Student: Which surface of the target does this binder cover?

Tutor: The target is a helix-turn-helix domain protein from Phycisphaerae, possibly one domain of a longer chain. The binder, a 90-residue minibinder, covers exposed hydrophobic side chains on a loop and neighbouring strands, bordered by arginines and glutamates. All structures and binding outcomes here are computed, and none has been measured.

Student: The target sequence is MQSETRLPESLSNSSDLRVWPARPAAFGELLTPIEAAQYLRLDEIDAHTPASAVRTLNYWRDKRQLKATKFARRVWYRRAELDRFMELKTEQ

The starting binder, our first template, is SRVTAEELEEILKIVDSAVMVNKRLKDGTFRSIVLAFKDGKAFVYELIQTKDEVLEIRRRHSNVKTVFVEDEEEFEEYEEFFRKLEAELQ

Structure prediction before any mutation:
């Protein structure tokens, strides 16, 4: 008898969480919108829900201050762009 | 490049981070494409692996983001982008 457990399908395709997931110990070079928000510490410093934080990222994109990478019908953020964004926001 | 699952495990021990995209095939195995980053460079690896091998990578390698896709067009969009990044970051 063969038993197979189907892999969760929703994990890879959702950035619409109502509760913050655990903050990664290390971030990769391609981040989901939730991970990008956590990378910028919107989950810790500001009183954001995941949804409101993603809207803040979208606001910065609309203002051309933050660049996203779009492919496979999804929004991704490159870590280097988040670093550049933070660097530009740092006062001299 | 095409690799075995064992070769991929060794590669993942030394890379800074990776994204592995998986599409299930009719026989229950997975077609996987991996974008790995090391020292600012990008590398693409391809393999066919078992369900258990996909799950073991997810369990053992916290620096690897695992993505599952349902259709071929979505997989091809990842493949196209991954190869573009590999070429760009050499």
């Amino acid at each position: 008898m063969q038993s197979e457990t189907r892999l969760p399908e929703s994990l890879s395709n959702s950035s619409d969480l109502r509760v913050w997931p655990a903050r990664p110990a290390a971030f990769g070079e391609l981040l989901t919108p939730i991970e990008a928000a956590q990378y910028l510490r919107l989950d810790e410093i500001d009183a954001h829900t995941p949804a409101s934080a993603v809207r803040t990222l979208n606001y910065w994109r609309d203002k051309r201050q933050l660049k996203a990478t779009k492919f496979a019908r999804r929004v991704w953020y490159r870590r280097a762009e988040l670093d550049r964004f933070m660097e530009l926001k740092t006062e001299q | 490049s095409r690799v075995t699952a064992e070769e991929l495990e060794e590669i993942l021990k030394i890379v800074d981070s990776a994204v592995m995209v998986n599409k299930r095939l009719k026989d229950g195995t997975f077609r996987s494409i991996v974008l790995a980053f090391k020292d600012g460079k990008a590398f693409v690896y391809e393999l066919i692996q078992t369900k258990d091998e996909v799950l073991e990578i997810r369990r053992r390698h916290s620096n690897v983001k695992t993505v599952f896709v349902e259709d071929e067009e979505e997989f091809e969009e990842y493949e196209e982008f991954f190869r573009k990044l590999e070429a760009e970051l050499q």

Where do they meet?

Tutor: The binder's helix 3 lays Y78, F81 and L85 over the target's L30, T69, F71, A72 and W76. Around them, binder K65, D71, E74 and E88 form salt bridges with target E35, R73, R74 and R78, respectively.

Student: What does D52K do in the binder's helix 2?

Tutor: It ranks about the same, so the template stays. Neither side chain keeps contact with the target. The pose shifts and binder K65 gains a hydrogen bond to the target's L30 backbone, without a net benefit.

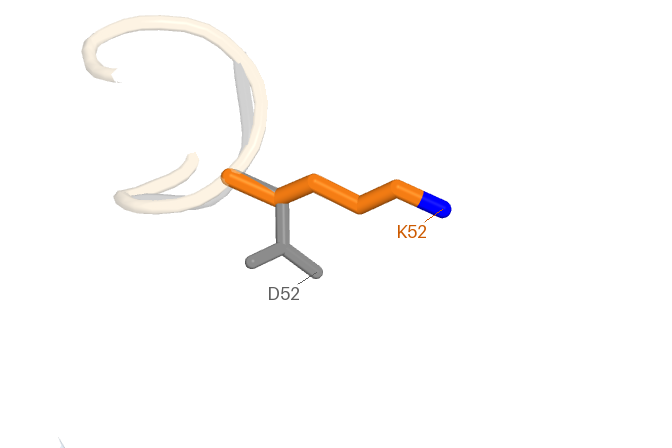
D52K, with no target residue near enough to draw; close-ups show old side chains in gray, new ones in orange and the target in blue. Throughout, dashed lines are the polar contacts of just the one model drawn; some don't hold up in repeat predictions, and the text doesn't count them.

Student: And Y78R, in helix 3?

Tutor: Predicted affinity decreases. The tyrosine rests against target F71, A72 and W76, whereas the arginine mutant has no reliable placement. A positive charge probably suits neither this hydrophobic patch nor the target arginines beside it.

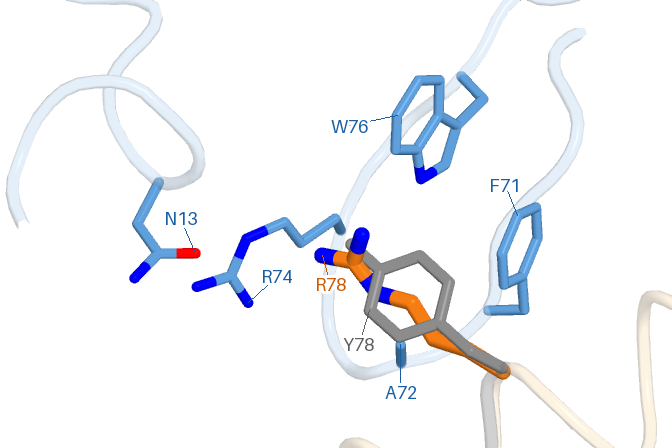
Y78R, overlaid on the template's pose, with target F71, A72, R74 and W76.

Student: What about F68Y+E70N+E77V?

Tutor: This mutant ranks worse, and its docking is uncertain. In the template, F68 on strand 4 touches target L7, loop residue E70 has no lasting contact, and E77 on helix 3 hydrogen-bonds to the target's A72 backbone. Valine's side chain cannot make that bond, a plausible cost, though the substitutions aren't separated.

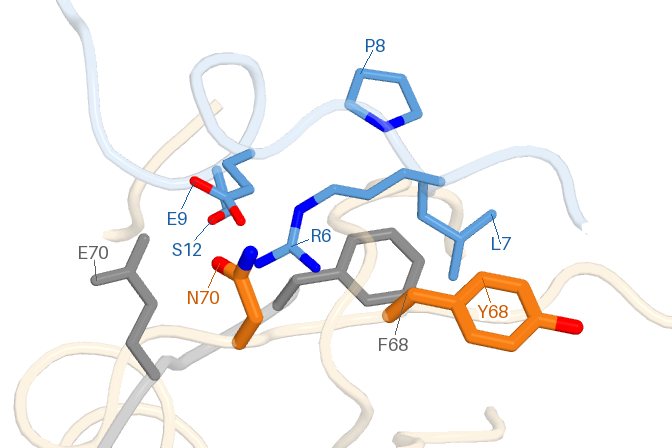
F68Y and E70N, overlaid on the template's pose, near target R6, L7, P8, E9 and S12.

Student: How does F68L+E74D+E88T fare?

Tutor: Its rank is essentially unchanged, and it isn't kept. Binder L68 loses target L7 and only grazes L11. The shorter D74 trades the salt bridge with target R74 for one with R73 and nestles against A72, while T88 gives up the bridge to target R78. Gains and losses may cancel.

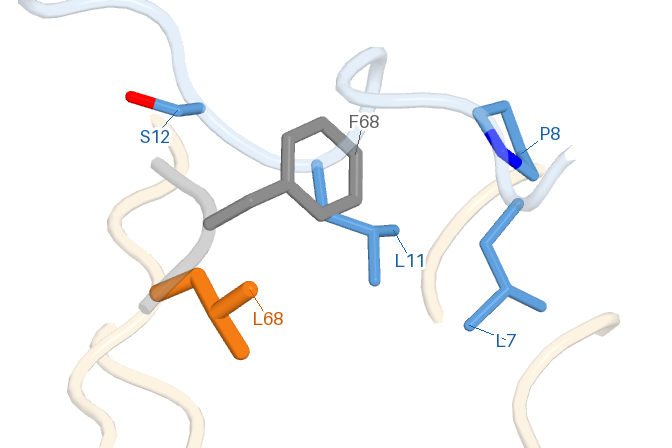
F68L beside target L7, P8, L11 and S12.

Student: And L55E+E74D?

Tutor: Predicted affinity increases, and this becomes the template. Binder D74 again pairs with target R73 and touches A72. Binder K65 adds the hydrogen bond to target L30's backbone and closer contact with E35. Position 55, in helix 2, makes no steady contact before or after. The aspartate is the more direct explanation, but L55E could contribute indirectly.

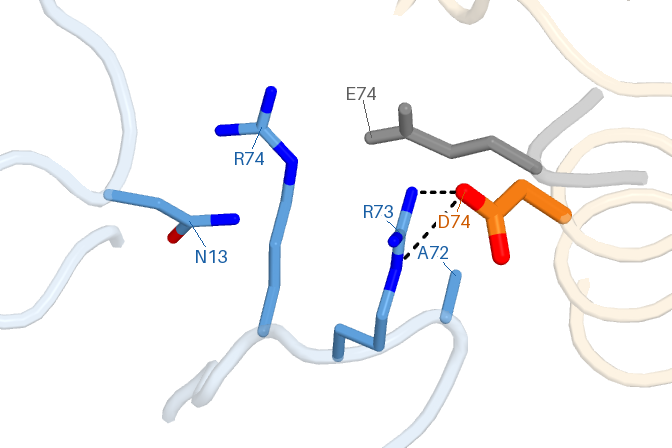
E74D with target N13, A72, R73 and R74.

Student: What happens with F37V+D74K+F82L?

Tutor: It ranks far worse, with no dependable pose. D74K puts a positive charge where an acid paired with target R73, so repulsion is likely. The other substitutions remove rings: F37 on strand 2 lay against target E29, and F82 on helix 3 brushed L30. Any of them could contribute.

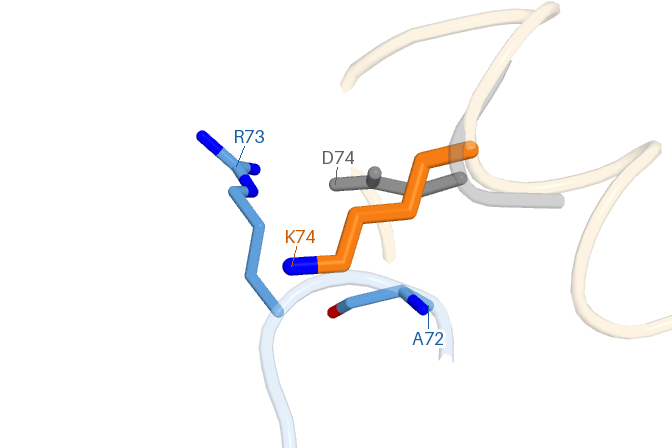
D74K, overlaid on the template's pose, with target A72 and R73.

Student: What about D74N+F82Y?

Tutor: The pair is expected to hurt, and the binding geometry becomes uncertain. Asparagine keeps aspartate's size but lacks the charge for a salt bridge to target R73. That suggests the charge matters, although F82Y also adds a hydroxyl near the target's hydrophobic L30.

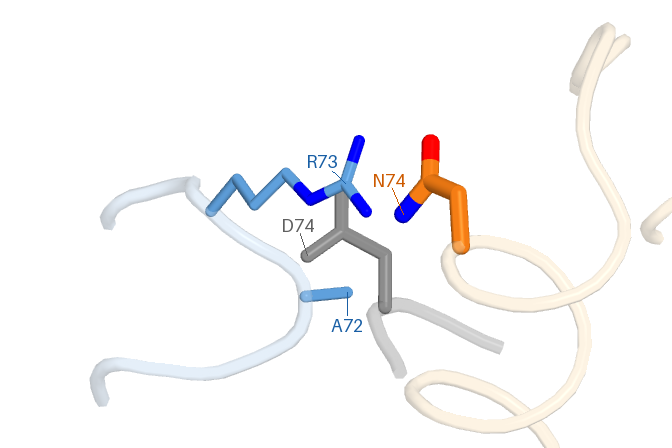
D74N next to target A72 and R73.

Student: And S17N+I33F+E53Q?

Tutor: This ranks far better and takes over as the template. On strand 1, S17 only skimmed target G28 and E29; N17 sits against G28 and hydrogen-bonds to the E29 backbone. A small amide suits such exposed loop backbone. Binder positions 33, on strand 2, and 53, on helix 2, have no steady target contact either way. N17 is the visible change, but it isn't isolated.

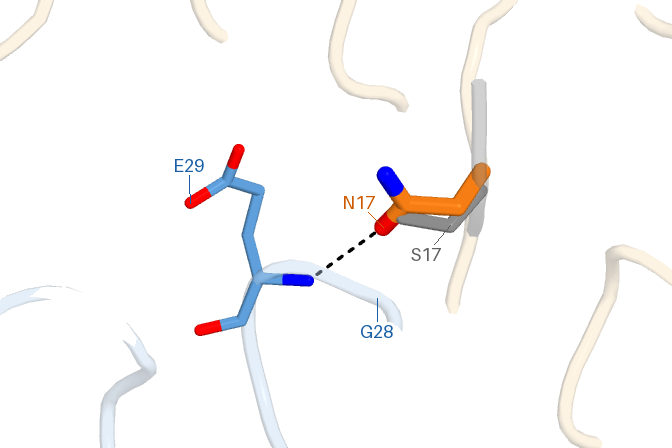
S17N beside target G28 and E29.

Student: What does F81L do in helix 3?

Tutor: Predicted affinity decreases sharply. The phenylalanine spans target L30, T69 and F71, while leucine reaches only F71. A new hydrogen bond from binder Y78 to target W76 doesn't compensate. Hydrophobic character alone seems insufficient: the ring's breadth probably matters.

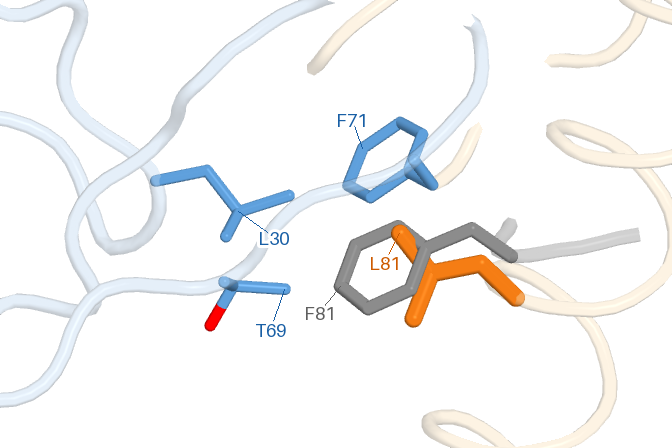
F81L with target L30, T69 and F71.

Student: And F81S+L85V?

Tutor: That ranks far worse, and the binder has no convincing placement. Serine is too small and polar to replace the ring over target L30, T69 and F71. Binder L85 only grazes target R78 in this template, so, given F81L, losing the ring is the likelier cause.

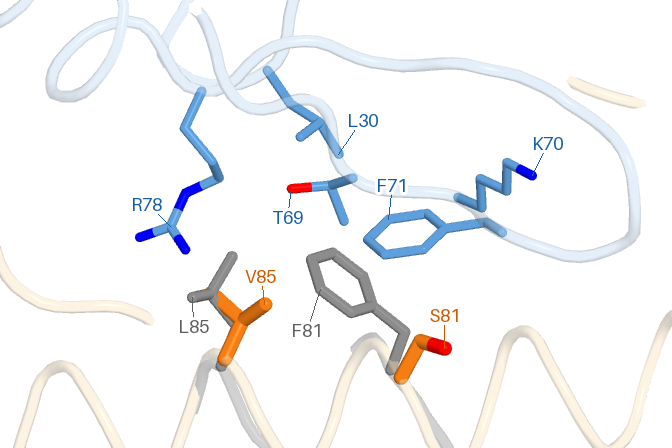
F81S and L85V with target L30, T69, K70, F71 and R78.

Student: How about N17I+K65Q+D74N?

Tutor: A large decrease in affinity is predicted, with no trustworthy pose. Isoleucine has no side-chain group to bond with the target's E29 backbone. Glutamine at 65, on strand 4, cannot form the salt bridge with target E35, nor asparagine at 74 the one with R73. Their separate costs are unknown.

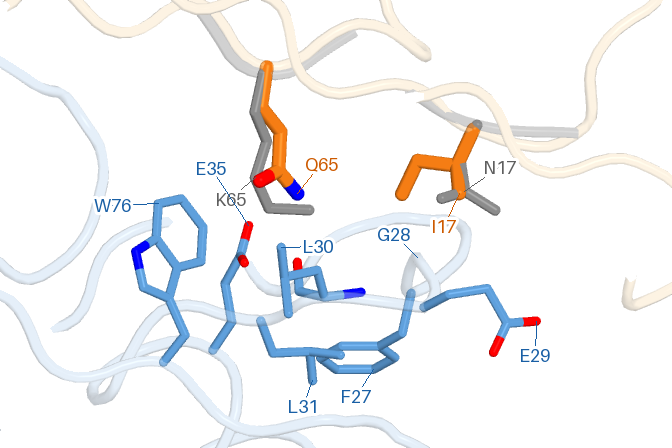
K65Q and N17I, overlaid on the template's pose, near target G28, E29, L30, E35 and W76.

Student: What comes of V67Y+E77I?

Tutor: It ranks far worse, again without a reliable docked structure. V67, on strand 4, fits against target W76, where tyrosine may be too bulky. Isoleucine at 77 removes the side chain that bonds to the target's A72 backbone. The earlier E77V mutant also lost ground, but neither tests that position alone.

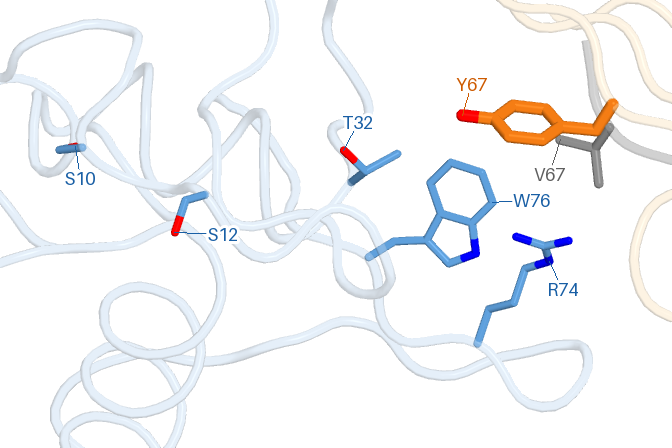
V67Y among target S10, S12, T32, R74 and W76.

Student: And F68Y by itself?

Tutor: Predicted affinity hardly moves, so the template stands. The tyrosine lets go of target L7, suggesting that contact is dispensable. This points toward E70N or E77V in the earlier triple mutant, although the template has changed since.

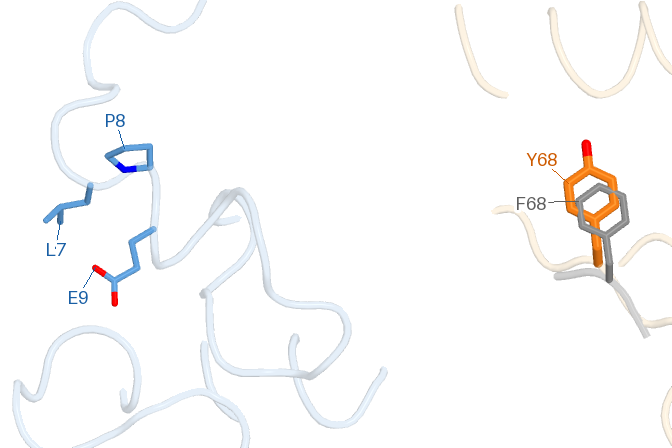
F68Y near target L7, P8 and E9.

Student: What about Y78M?

Tutor: It ranks worse. Methionine keeps contact with target F71 and A72 but loses W76, and a new hydrogen bond from binder F68's backbone to target R74 doesn't make up for it. A flexible chain may occupy the ring's space while fitting it less well.

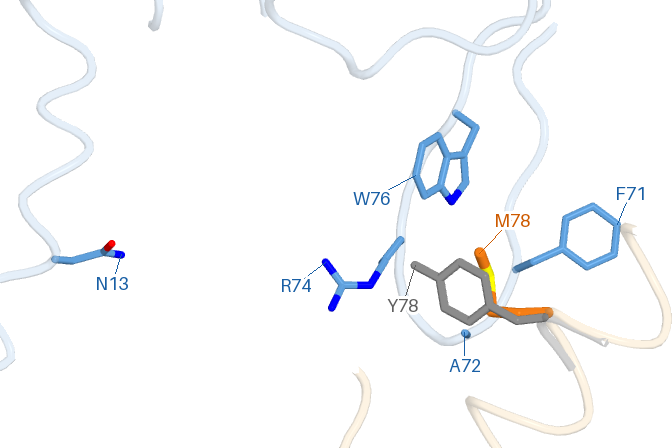
Y78M with target F71, A72, R74 and W76.

Student: And N17S+D74E+Y78A?

Tutor: It ranks level with the template and isn't adopted. Binder S17 keeps the bond to target E29's backbone but loses G28, E74 still pairs with target R73, and A78 hardly reaches F71. The pose shifts: binder V19 meets target W76, F37 meets L30 and V67 meets R74, while binder E77 loses its hold on A72. The new contacts may offset the lost ones.

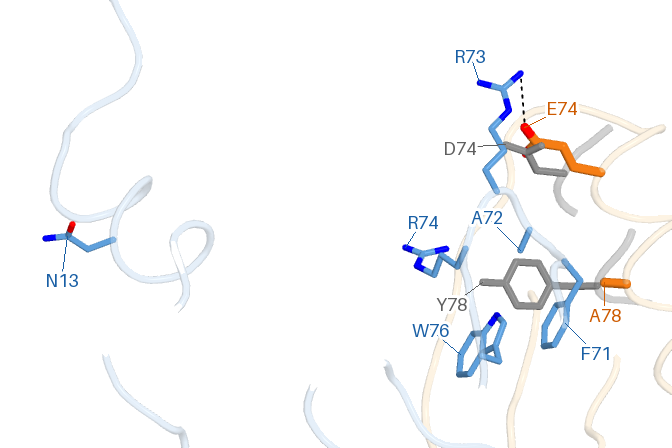
Y78A and D74E with target F71, A72, R73, R74 and W76.

Student: What does Y78A do alone?

Tutor: It is expected to help, and becomes the template. Alanine only brushes target F71, but the binder resettles, bringing its F37 against target L30, V67 against R74 and V69 against A72. Binder D74 and E77 no longer press on A72, though E77 keeps its hydrogen bond.

Removing the bulk apparently lets the strands settle onto the target, which the long arginine and methionine may not allow. The comparison with the previous mutant also suggests that N17 and D74, as a pair, outperform serine and glutamate.

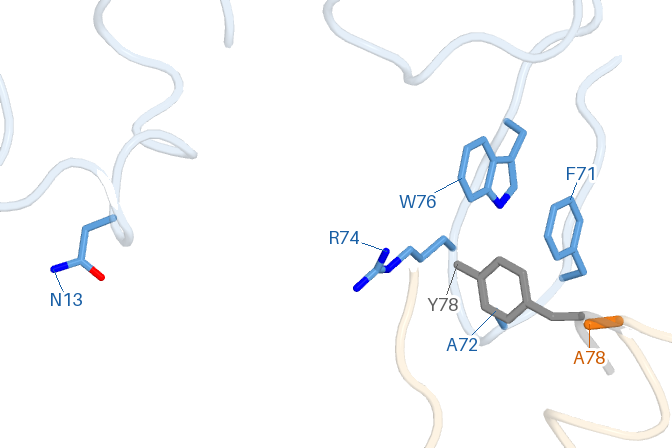
Y78A with target F71, A72, R74 and W76.

Student: And R60K, in helix 2?

Tutor: The ranking is much the same, and the template stays. Both side chains are positive, and neither makes lasting contact with the target.

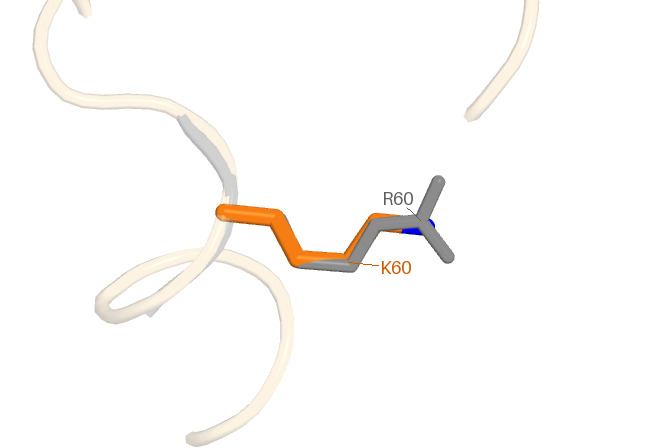
R60K, with the old binder overlaid on the new pose and no target residue close enough to draw.

Student: Which design is best overall?

Tutor: The one carrying S17N+I33F+E53Q+L55E+E74D+Y78A. It ranks far better than the start, and its interface is predicted with confidence. Its sequence is SRVTAEELEEILKIVDNAVMVNKRLKDGTFRSFVLAFKDGKAFVYELIQTKDQVEEIRRRHSNVKTVFVEDEEDFEEAEEFFRKLEAELQ

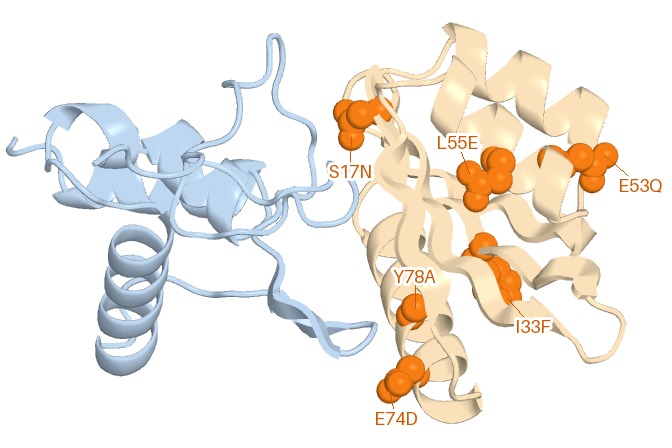
The final complex, with the target pale blue, the binder pale orange and side chains that differ from the start as orange spheres.

Student: So what does this target want from a binder?

Tutor: The predictions favor a broad aromatic ring at binder position 81, covering target L30, T69 and F71. Hydrophobic residues surround it: binder V19 and F37 on target L30, F82 on F71, V67 on W76 and V69 on A72. At binder position 78, alanine does best of those tried, apparently by making room.

At the rim, they favor an acid at binder 74, joining D71 against target R73, and lysine at 65 facing target E35. Binder N17 and E77 bond to the target's backbone at E29 and A72. These preferences are less certain, because they come from combined substitutions. Binder E88 pairs with target R78, though one mutant loses that bridge without falling in rank.

The predictions argue against shrinking binder F81 or placing arginine or methionine at 78. More tentatively, avoid a neutral or positive residue at 74, bulk at 67, and hydrophobic replacements at 17 and 77. Binder positions 52, 60 and 68 tolerate the substitutions tried, with no predicted gain.